Antibody replacements against a Bradyrhizobium AlpA family protein

The target is an AlpA family phage regulatory protein from Bradyrhizobium: MLEMDDTRKGPRRMLRIEQVLELVPVGRTTLMRMIERKEFPSGHFISPNKRVWYEDEIELWQGSLPAESRRKKSAQRRAKAGQLR

The starting antibody Fv, with heavy (HC) and light (LC) chains each numbered sequentially: VH: DVQLQESGPSLVKPSQTLSLTCSVTGDSDTTGSSSWIRKFPGNRLEYMGYVFNRGYLWYNPSLKSRISITRDTSKNQYYLDLNSVTTEDTATYYCANNGLKYWGQGTLVTVSA VL: DIVLTQSPATLSVTPGNSVSLSCRASQSIGDLLHWYQQKSHESPRLLIKAASTLMSGIPSRFSGSGSGTDFTLSINSVETEDFGMYFCQQSRGTLDTFGGGTKLEIK

Predicted starting complex, target first:
Amino acid sequence: MLEMDDTRKGPRRMLRIEQVLELVPVGRTTLMRMIERKEFPSGHFISPNKRVWYEDEIELWQGSLPAESRRKKSAQRRAKAGQLR
Amino acid sequence: DVQLQESGPSLVKPSQTLSLTCSVTGDSDTTGSSSWIRKFPGNRLEYMGYVFNRGYLWYNPSLKSRISITRDTSKNQYYLDLNSVTTEDTATYYCANNGLKYWGQGTLVTVSA
Amino acid sequence: DIVLTQSPATLSVTPGNSVSLSCRASQSIGDLLHWYQQKSHESPRLLIKAASTLMSGIPSRFSGSGSGTDFTLSINSVETEDFGMYFCQQSRGTLDTFGGGTKLEIK
């Protein structure tokens, strides 16, 4: 399981959405949809209208990404089920 | 079609660990997120946490010391463990996928001596 | 935490009449407010996403409006299958929260 290490010390670098979008190559609307779907960290509010992410949250999230696509895995499962006949 | 089904004991004693399983069936991709939500008596809903993809986790801060969410991709199953329960943990527990779009039918867990 | 306050707690209506359900947020959540229906002994069903987007398969008599802190779910010409609980949920904050619900019941 990938999770923040609570024993980290010192200040953590915070990123604005523009900086996150440089690291995660999707559109802003797509990123917000990913947050809604629980597919991306929701970040933290440092003020009511300013959402930030810790850089290490993005790094942890990147490590959780699949090596192959959801569509490809579904196709492989269906093909494997057919082969078992 | 995606179907989710919660399973586990309906009665748990105080101080014990509540353990539930979410089984996902149907022709769906299970690589997204799986969430746990509970509904208390009186209809108050509480979002508990989620696991995303290969194990990225988020937990409700109020539960962080007691909650564990895990997955077994080979079985298309997601698990909730809630430690050190009290009667205040009596609720109907739901799992949900694709954010909160698809929900299981829920399972009532009563915590009592 | 972002508190969602739903009103009224119970709404009695004769089928065929129209109703409006209110959800108010303790701080601005933009349009990130979602509506669910939960009938007796059933799981919640997502009706409206992002304040006003009707989900596929939901009857057009349902609609949503609002932004910021004040949101409304409207049901035009209530049908007998519409009775049950209605919840709002916000996804603006880091912790999703839900309203206390409105029970829609037959008058």

All structures and outcomes here come from computed predictions, not from measurements.

The first mutant is HC R54E + LC G30N, made in a design with no reliable pose from which to read the old contacts. It scores above the start and becomes the parent sequence. A pose emerges in which HC Glu54 grazes target Ser64 and Lys73, while LC Asn30 has no steady partner. An acid may suit the target's basic tail better than arginine, though the two replacements are not separated.

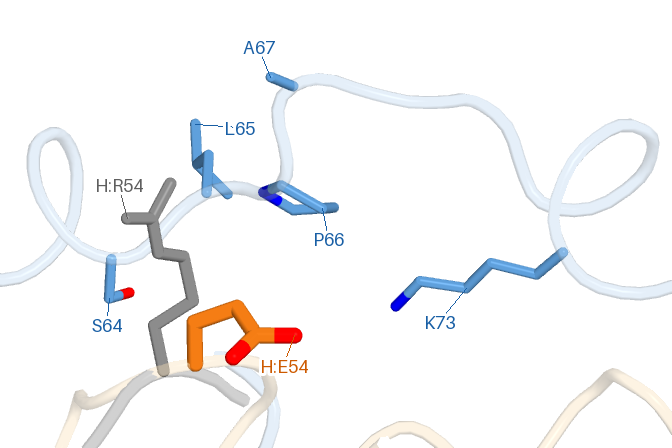
HC R54E near target Ser64, Pro66 and Lys73, with the old side chain gray, the new one orange and the target blue. The close-ups each come from a single predicted structure, whose polar contacts are dashed; only those that persist from model to model count as bonds in the text.

In HC Y50E + HC N53Y + LC G93I, the original residues pack on target Lys38, pack on target Pro66 and brush target Phe45, respectively. The predicted loss is large, and no convincing pose remains. Lost aromatic packing and crowding at the other two sites could both contribute.

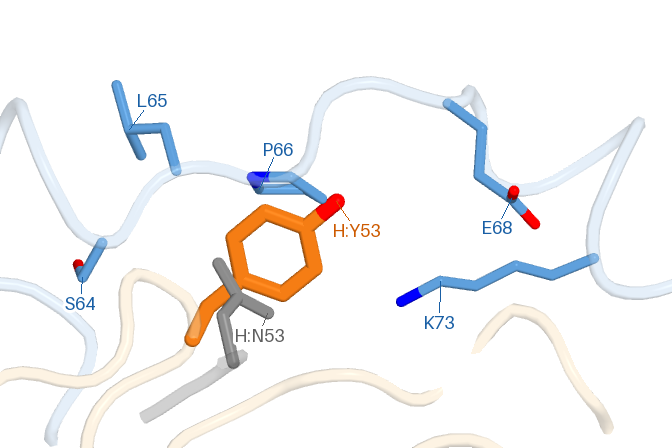
HC N53Y laid onto the parent pose beside target Ser64, Leu65 and Pro66.

Next comes HC D29Y + LC R92K. HC Asp29 hydrogen-bonds to target Ser74 and forms a salt bridge with Arg77. LC Arg92 packs on target Phe45 and hydrogen-bonds to Pro48 and Arg51, whose like charge lies close. Predicted affinity is lower, and the pose becomes uncertain. Tyrosine cannot keep the salt bridge, and lysine retains the potentially awkward charge.

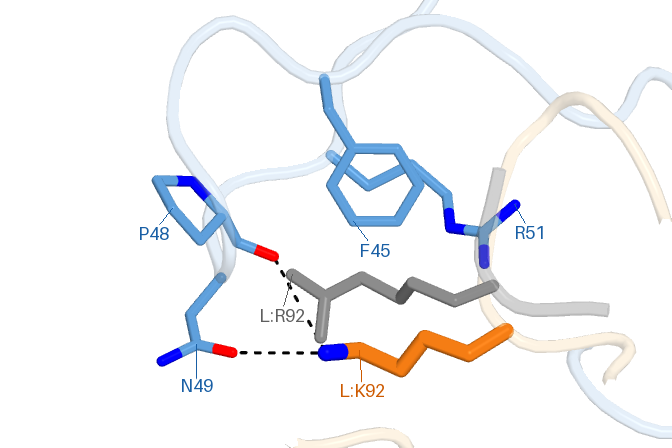
LC R92K with target Phe45, Pro48 and Arg51.

HC D29Y + HC S33R pairs that same aspartate replacement with one at HC Ser33, which packs on target Lys38 and hydrogen-bonds to the backbone of Arg37 and Lys38. This mutant scores far below the parent sequence and has no dependable pose. A long cation probably fits poorly against two basic residues.

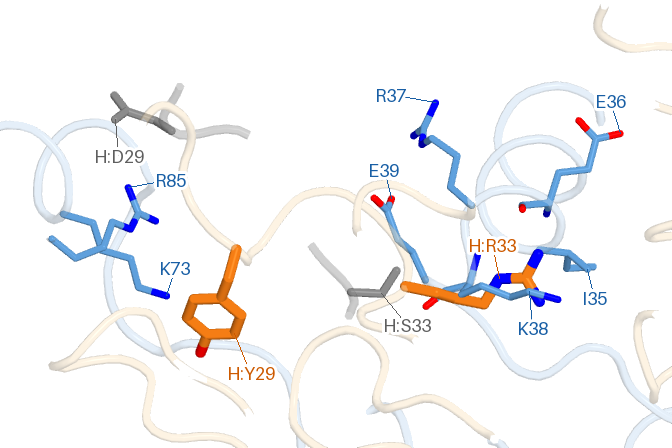
HC S33R and HC D29Y laid onto the parent pose near target Arg37, Lys38 and Lys73.

HC F52P + LC L32Y + LC R92K alters HC Phe52, which rests on target Glu39, Trp61 and Leu65, along with the uninvolved LC Leu32 and the arginine on target Phe45. It is expected to be a much weaker binder. No pose holds up, plausibly because proline removes a broad packing surface and constrains CDR-H2.

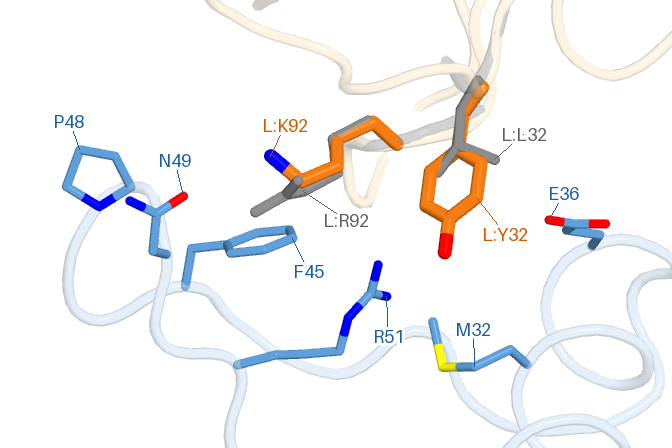
LC R92K and LC L32Y laid onto the parent pose near target Glu36, Phe45 and Arg51.

With HC D29E + LC R92P, the residues facing target Arg77 and Phe45 change again. The result is a predicted loss, with an unresolved pose. Glutamate keeps the charge but alters its reach, while proline removes a charge at the possible cost of distorting CDR-L3.

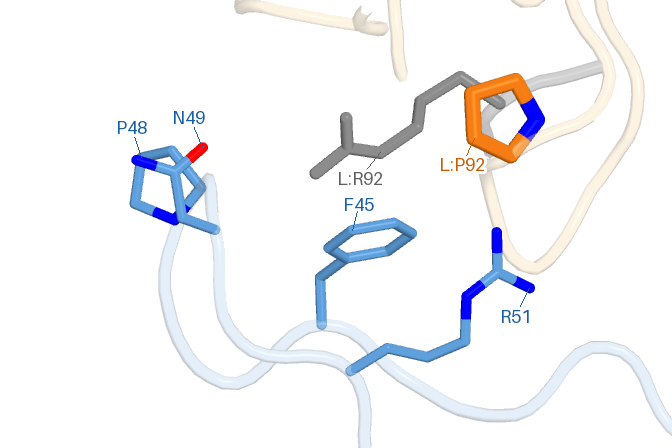
LC R92P beside target Phe45, Pro48 and Arg51.

HC E54R + HC N98G changes two light contacts, HC Glu54 with target Ser64 and Lys73, and HC Asn98 with target Arg37. Predicted affinity is far lower. As in the starting design, arginine at HC 54 coincides with an unreliable pose, which suggests charge repulsion, although the glycine may share responsibility.

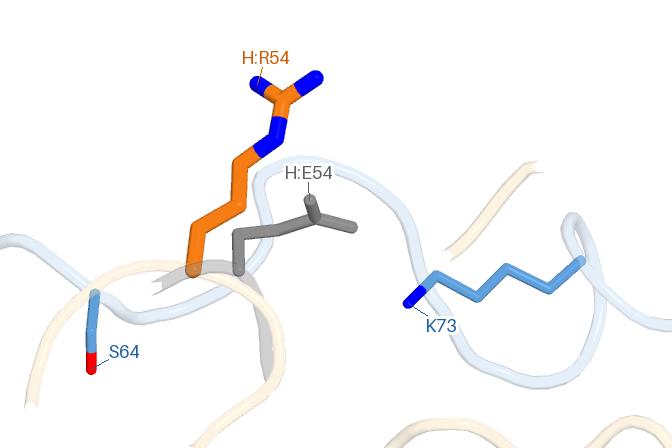
HC E54R laid onto the parent pose near target Ser64 and Lys73.

In HC T31A + LC R92M + LC T94Q, HC Thr31 has no steady contact, LC Arg92 lies on target Phe45 near Arg51, and LC Thr94 skims target Ser42, Gly43 and His44. The predicted gain is large, and this becomes the parent sequence. LC Met92 keeps the Phe45 packing, LC Gln94 packs on target His44, and HC Ala31 brushes target Arg70. The pose shifts, bringing HC Glu54 onto target Pro66 and HC Asn98 onto Arg37, while HC Ser33 loses its bond to Arg37. Methionine plausibly offers a flexible nonpolar surface without repelling Arg51, but the credit belongs to the set.

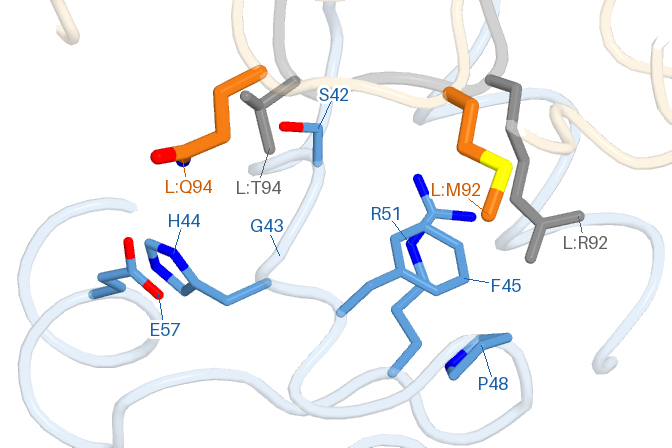
LC R92M and LC T94Q with target His44, Phe45 and Arg51.

HC Y50F + HC N98P replaces the tyrosine on target Lys38 and the asparagine now hydrogen-bonded to target Arg37. It is expected to reduce affinity sharply, and the model finds no reliable pose. Proline loses the polar side chain and may bend CDR-H3, so the missing tyrosine hydroxyl cannot be judged separately.

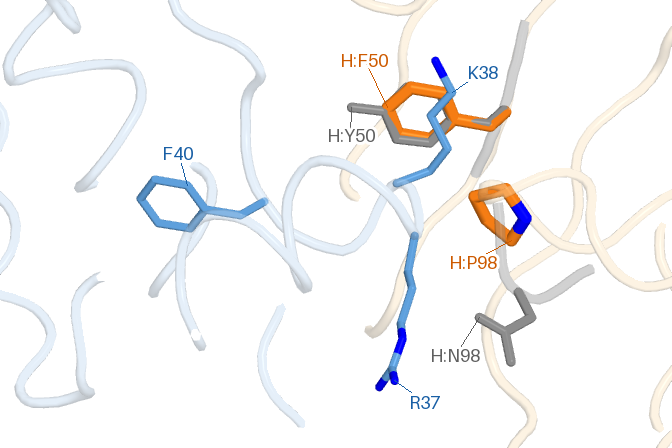
HC N98P and HC Y50F laid onto the parent pose at target Arg37 and Lys38.

Before HC Y59D + LC K49R, HC Tyr59 just reaches target Glu3 and the framework residue LC Lys49 forms a salt bridge with target Glu36. The mutant scores well below the parent sequence. HC Asp59 has no steady contact, and LC Arg49 merely packs on Glu36. In the shifted pose, HC Asn53 meets target Ser64 but HC Glu54 leaves Pro66. The salt bridge may depend on lysine's geometry as well as its charge.

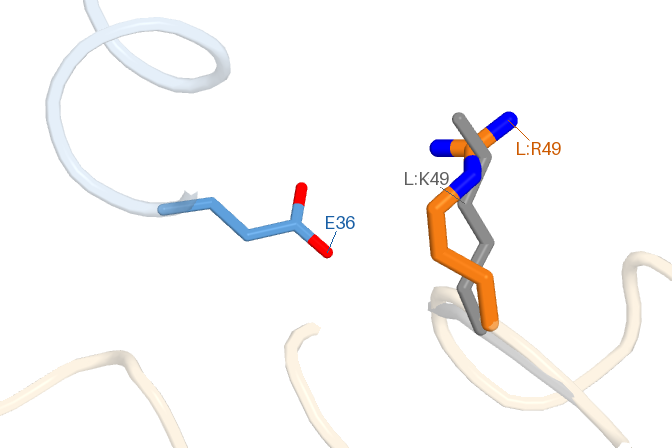
LC K49R beside target Glu36, with the old binder laid onto the new pose.

HC L57A + HC N98G + HC K101L changes a leucine packed on target Glu3, the asparagine bonded to target Arg37, and a lysine with no steady partner. This mutant is expected to be a weaker binder. HC Ala57 and Leu101 make no lasting contact, and HC Gly98 only grazes target Glu36 and Arg37. HC Ser33 regains its Arg37 bond and LC Met92 reaches target Pro48, but these apparently cannot offset the trimmed side chains and HC Glu54's lost hold on target Ser64 and Pro66.

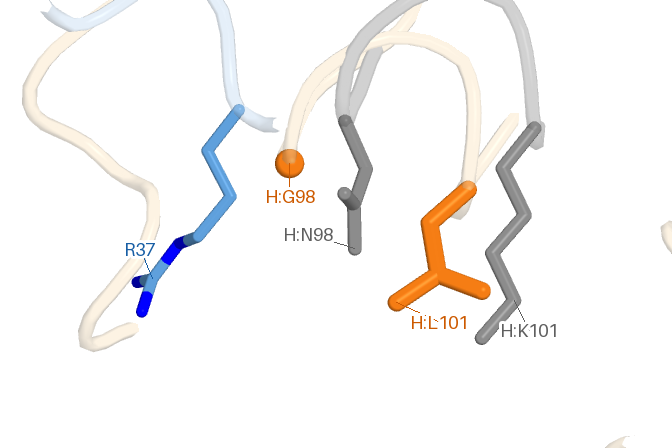
HC N98G and HC K101L with target Arg37.

In HC S33H + HC S35K + HC G55Y, the first serine bonds to target Lys38, the second grazes it, and the glycine shares a backbone hydrogen bond with target Leu2. Predicted affinity falls steeply, leaving no credible pose. Three larger residues probably crowd the interface, and one adds positive charge near Lys38.

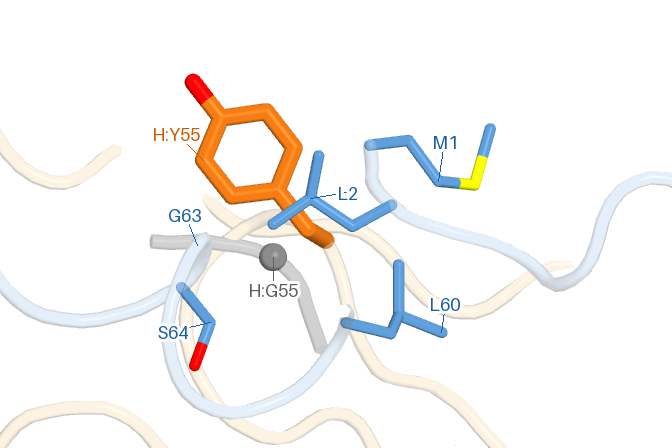
HC G55Y laid onto the parent pose near target Leu2, Leu60 and Ser64.

HC S33E + HC F52I involves the serine at target Lys38 and the phenylalanine on target Glu39 and Trp61. A large predicted loss follows, without a settled pose. Glutamate complements lysine in charge but may be too long here, and branched isoleucine cannot reproduce a flat ring.

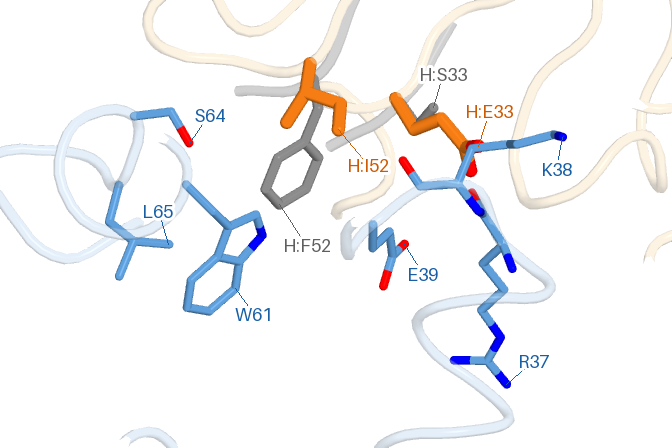
HC F52I and HC S33E laid onto the parent pose near target Lys38, Glu39 and Trp61.

HC G32T + HC Y50R replaces a glycine brushing target Arg70 and the tyrosine against target Lys38. It scores far below the parent sequence, with no trustworthy pose. Arginine may repel Lys38, and threonine could restrict CDR-H1.

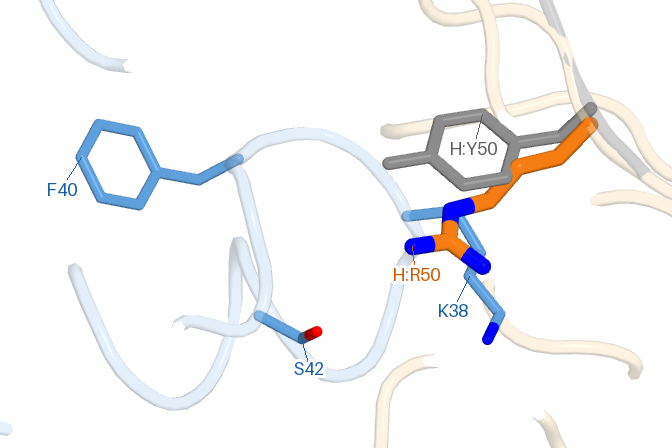
HC Y50R laid onto the parent pose beside target Lys38, Phe40 and Ser42.

In HC N53G + HC W58H, the asparagine packs on target Pro66 and the tryptophan has no steady contact. The pair is expected to enhance affinity and is carried forward as the parent sequence. HC Gly53 only brushes target Ser64 and Pro66, and HC His58 remains uninvolved, but the pose shifts and the backbone of HC Tyr56 gains a hydrogen bond to Ser64. Glycine may let CDR-H2 settle more comfortably, though its effect is not isolated.

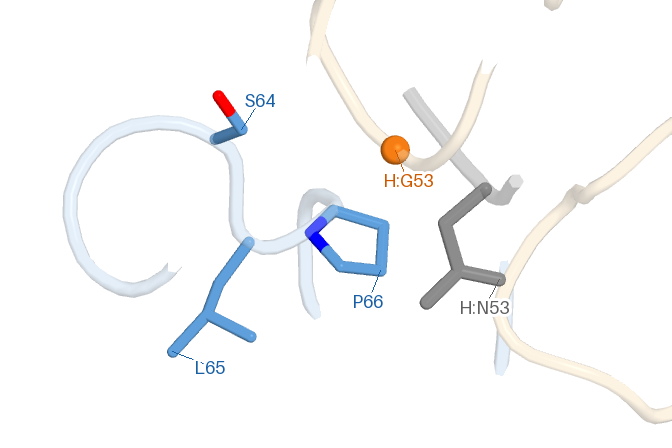
HC N53G beside target Ser64, Leu65 and Pro66.

HC Y56S + LC S28R + LC K49E changes the tyrosine lying on target Pro41, Leu60 and Trp61, a serine grazing target Pro48, and the lysine paired with target Glu36. Predicted affinity is much lower, and the pose is no longer dependable. Stripping a ring from a hydrophobic patch and setting two acids face to face are both likely costs.

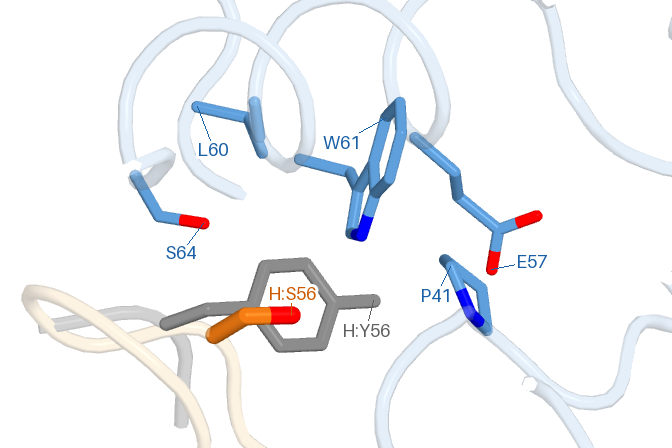
HC Y56S with target Pro41, Leu60 and Trp61.

For HC T30S + HC G53L + LC Q94S, the threonine skims target Glu39, the glycine skims target Ser64 and Pro66, and the glutamine packs on target His44 while bonding to the Gly43 backbone. The mutant scores below the parent sequence. HC Leu53 packs on target Leu65, but HC Ser30 loses contact and LC Ser94 only grazes target Ser42. HC Tyr56 loses its Ser64 bond, and HC Ser33 and Asn98 lose their packing on target Lys38 and Arg37. One new hydrophobic contact seemingly does not repay these losses.

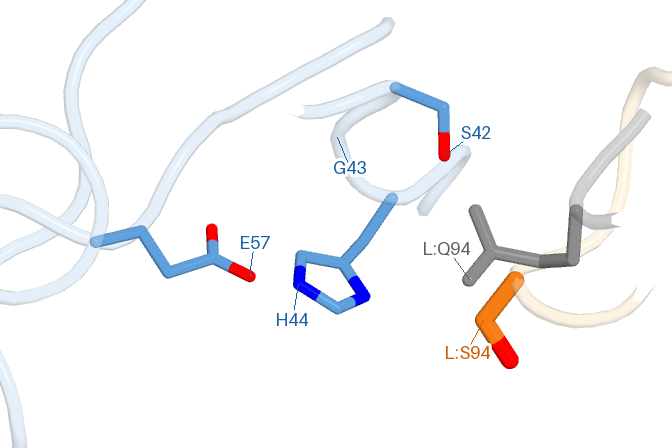
LC Q94S with target Ser42, Gly43 and His44.

HC F52Q + HC G99I replaces the ring on target Glu39, Trp61 and Leu65 and a glycine that bonds backbone to backbone with target Arg37. It is expected to be a far weaker binder and lacks a reliable pose. Glutamine probably covers the patch poorly, while isoleucine may obstruct the backbone's close approach.

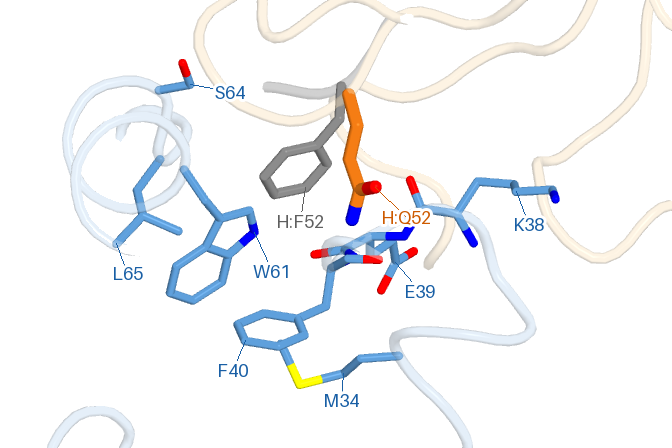
HC F52Q laid onto the parent pose near target Glu39, Trp61 and Leu65.

The best design carries HC T31A + N53G + R54E + W58H and LC G30N + R92M + T94Q. It scores far above the start, with a moderately confident predicted interface.

Its sequence is: VH: DVQLQESGPSLVKPSQTLSLTCSVTGDSDTAGSSSWIRKFPGNRLEYMGYVFGEGYLHYNPSLKSRISITRDTSKNQYYLDLNSVTTEDTATYYCANNGLKYWGQGTLVTVSA VL: DIVLTQSPATLSVTPGNSVSLSCRASQSINDLLHWYQQKSHESPRLLIKAASTLMSGIPSRFSGSGSGTDFTLSINSVETEDFGMYFCQQSMGQLDTFGGGTKLEIK

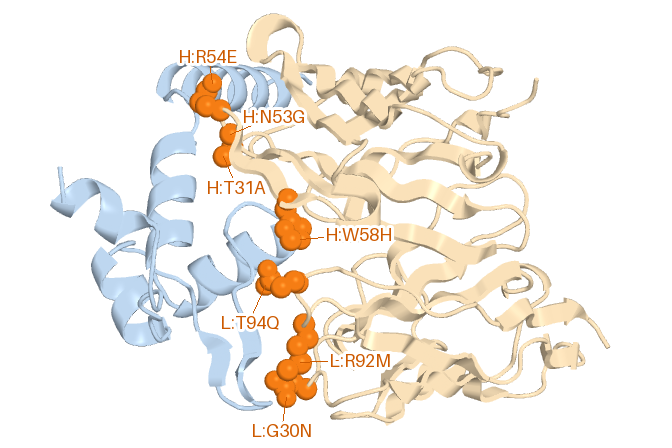
The final complex, with the target pale blue, the binder pale orange and side chains that differ from the start as orange spheres.

Although every mutant combined replacements, the predictions suggest a consistent pattern. They favor aromatic HC Phe52 and Tyr56 on the target's hydrophobic patch around Trp61, with a small Gly53 and an acidic Glu54 along target Ser64 to Ala67. Target Lys38 is best served by small HC Ser33, aromatic HC Tyr47 and Tyr50, and a salt bridge from LC Asp96. Target Arg37 favors HC Asn98 and the unobstructed backbone of Gly99.

On the light chain, the predictions favor Lys49 opposite target Glu36, nonpolar Leu32 and Met92 on target Phe45, and amides at Gln94 and Asn30 that reach the backbone of target Gly43 and Pro48. They disfavor positive charge near the target's basic residues, bulk at the small HC positions, prolines in the contacting loops, and loss of the CDR-H2 rings.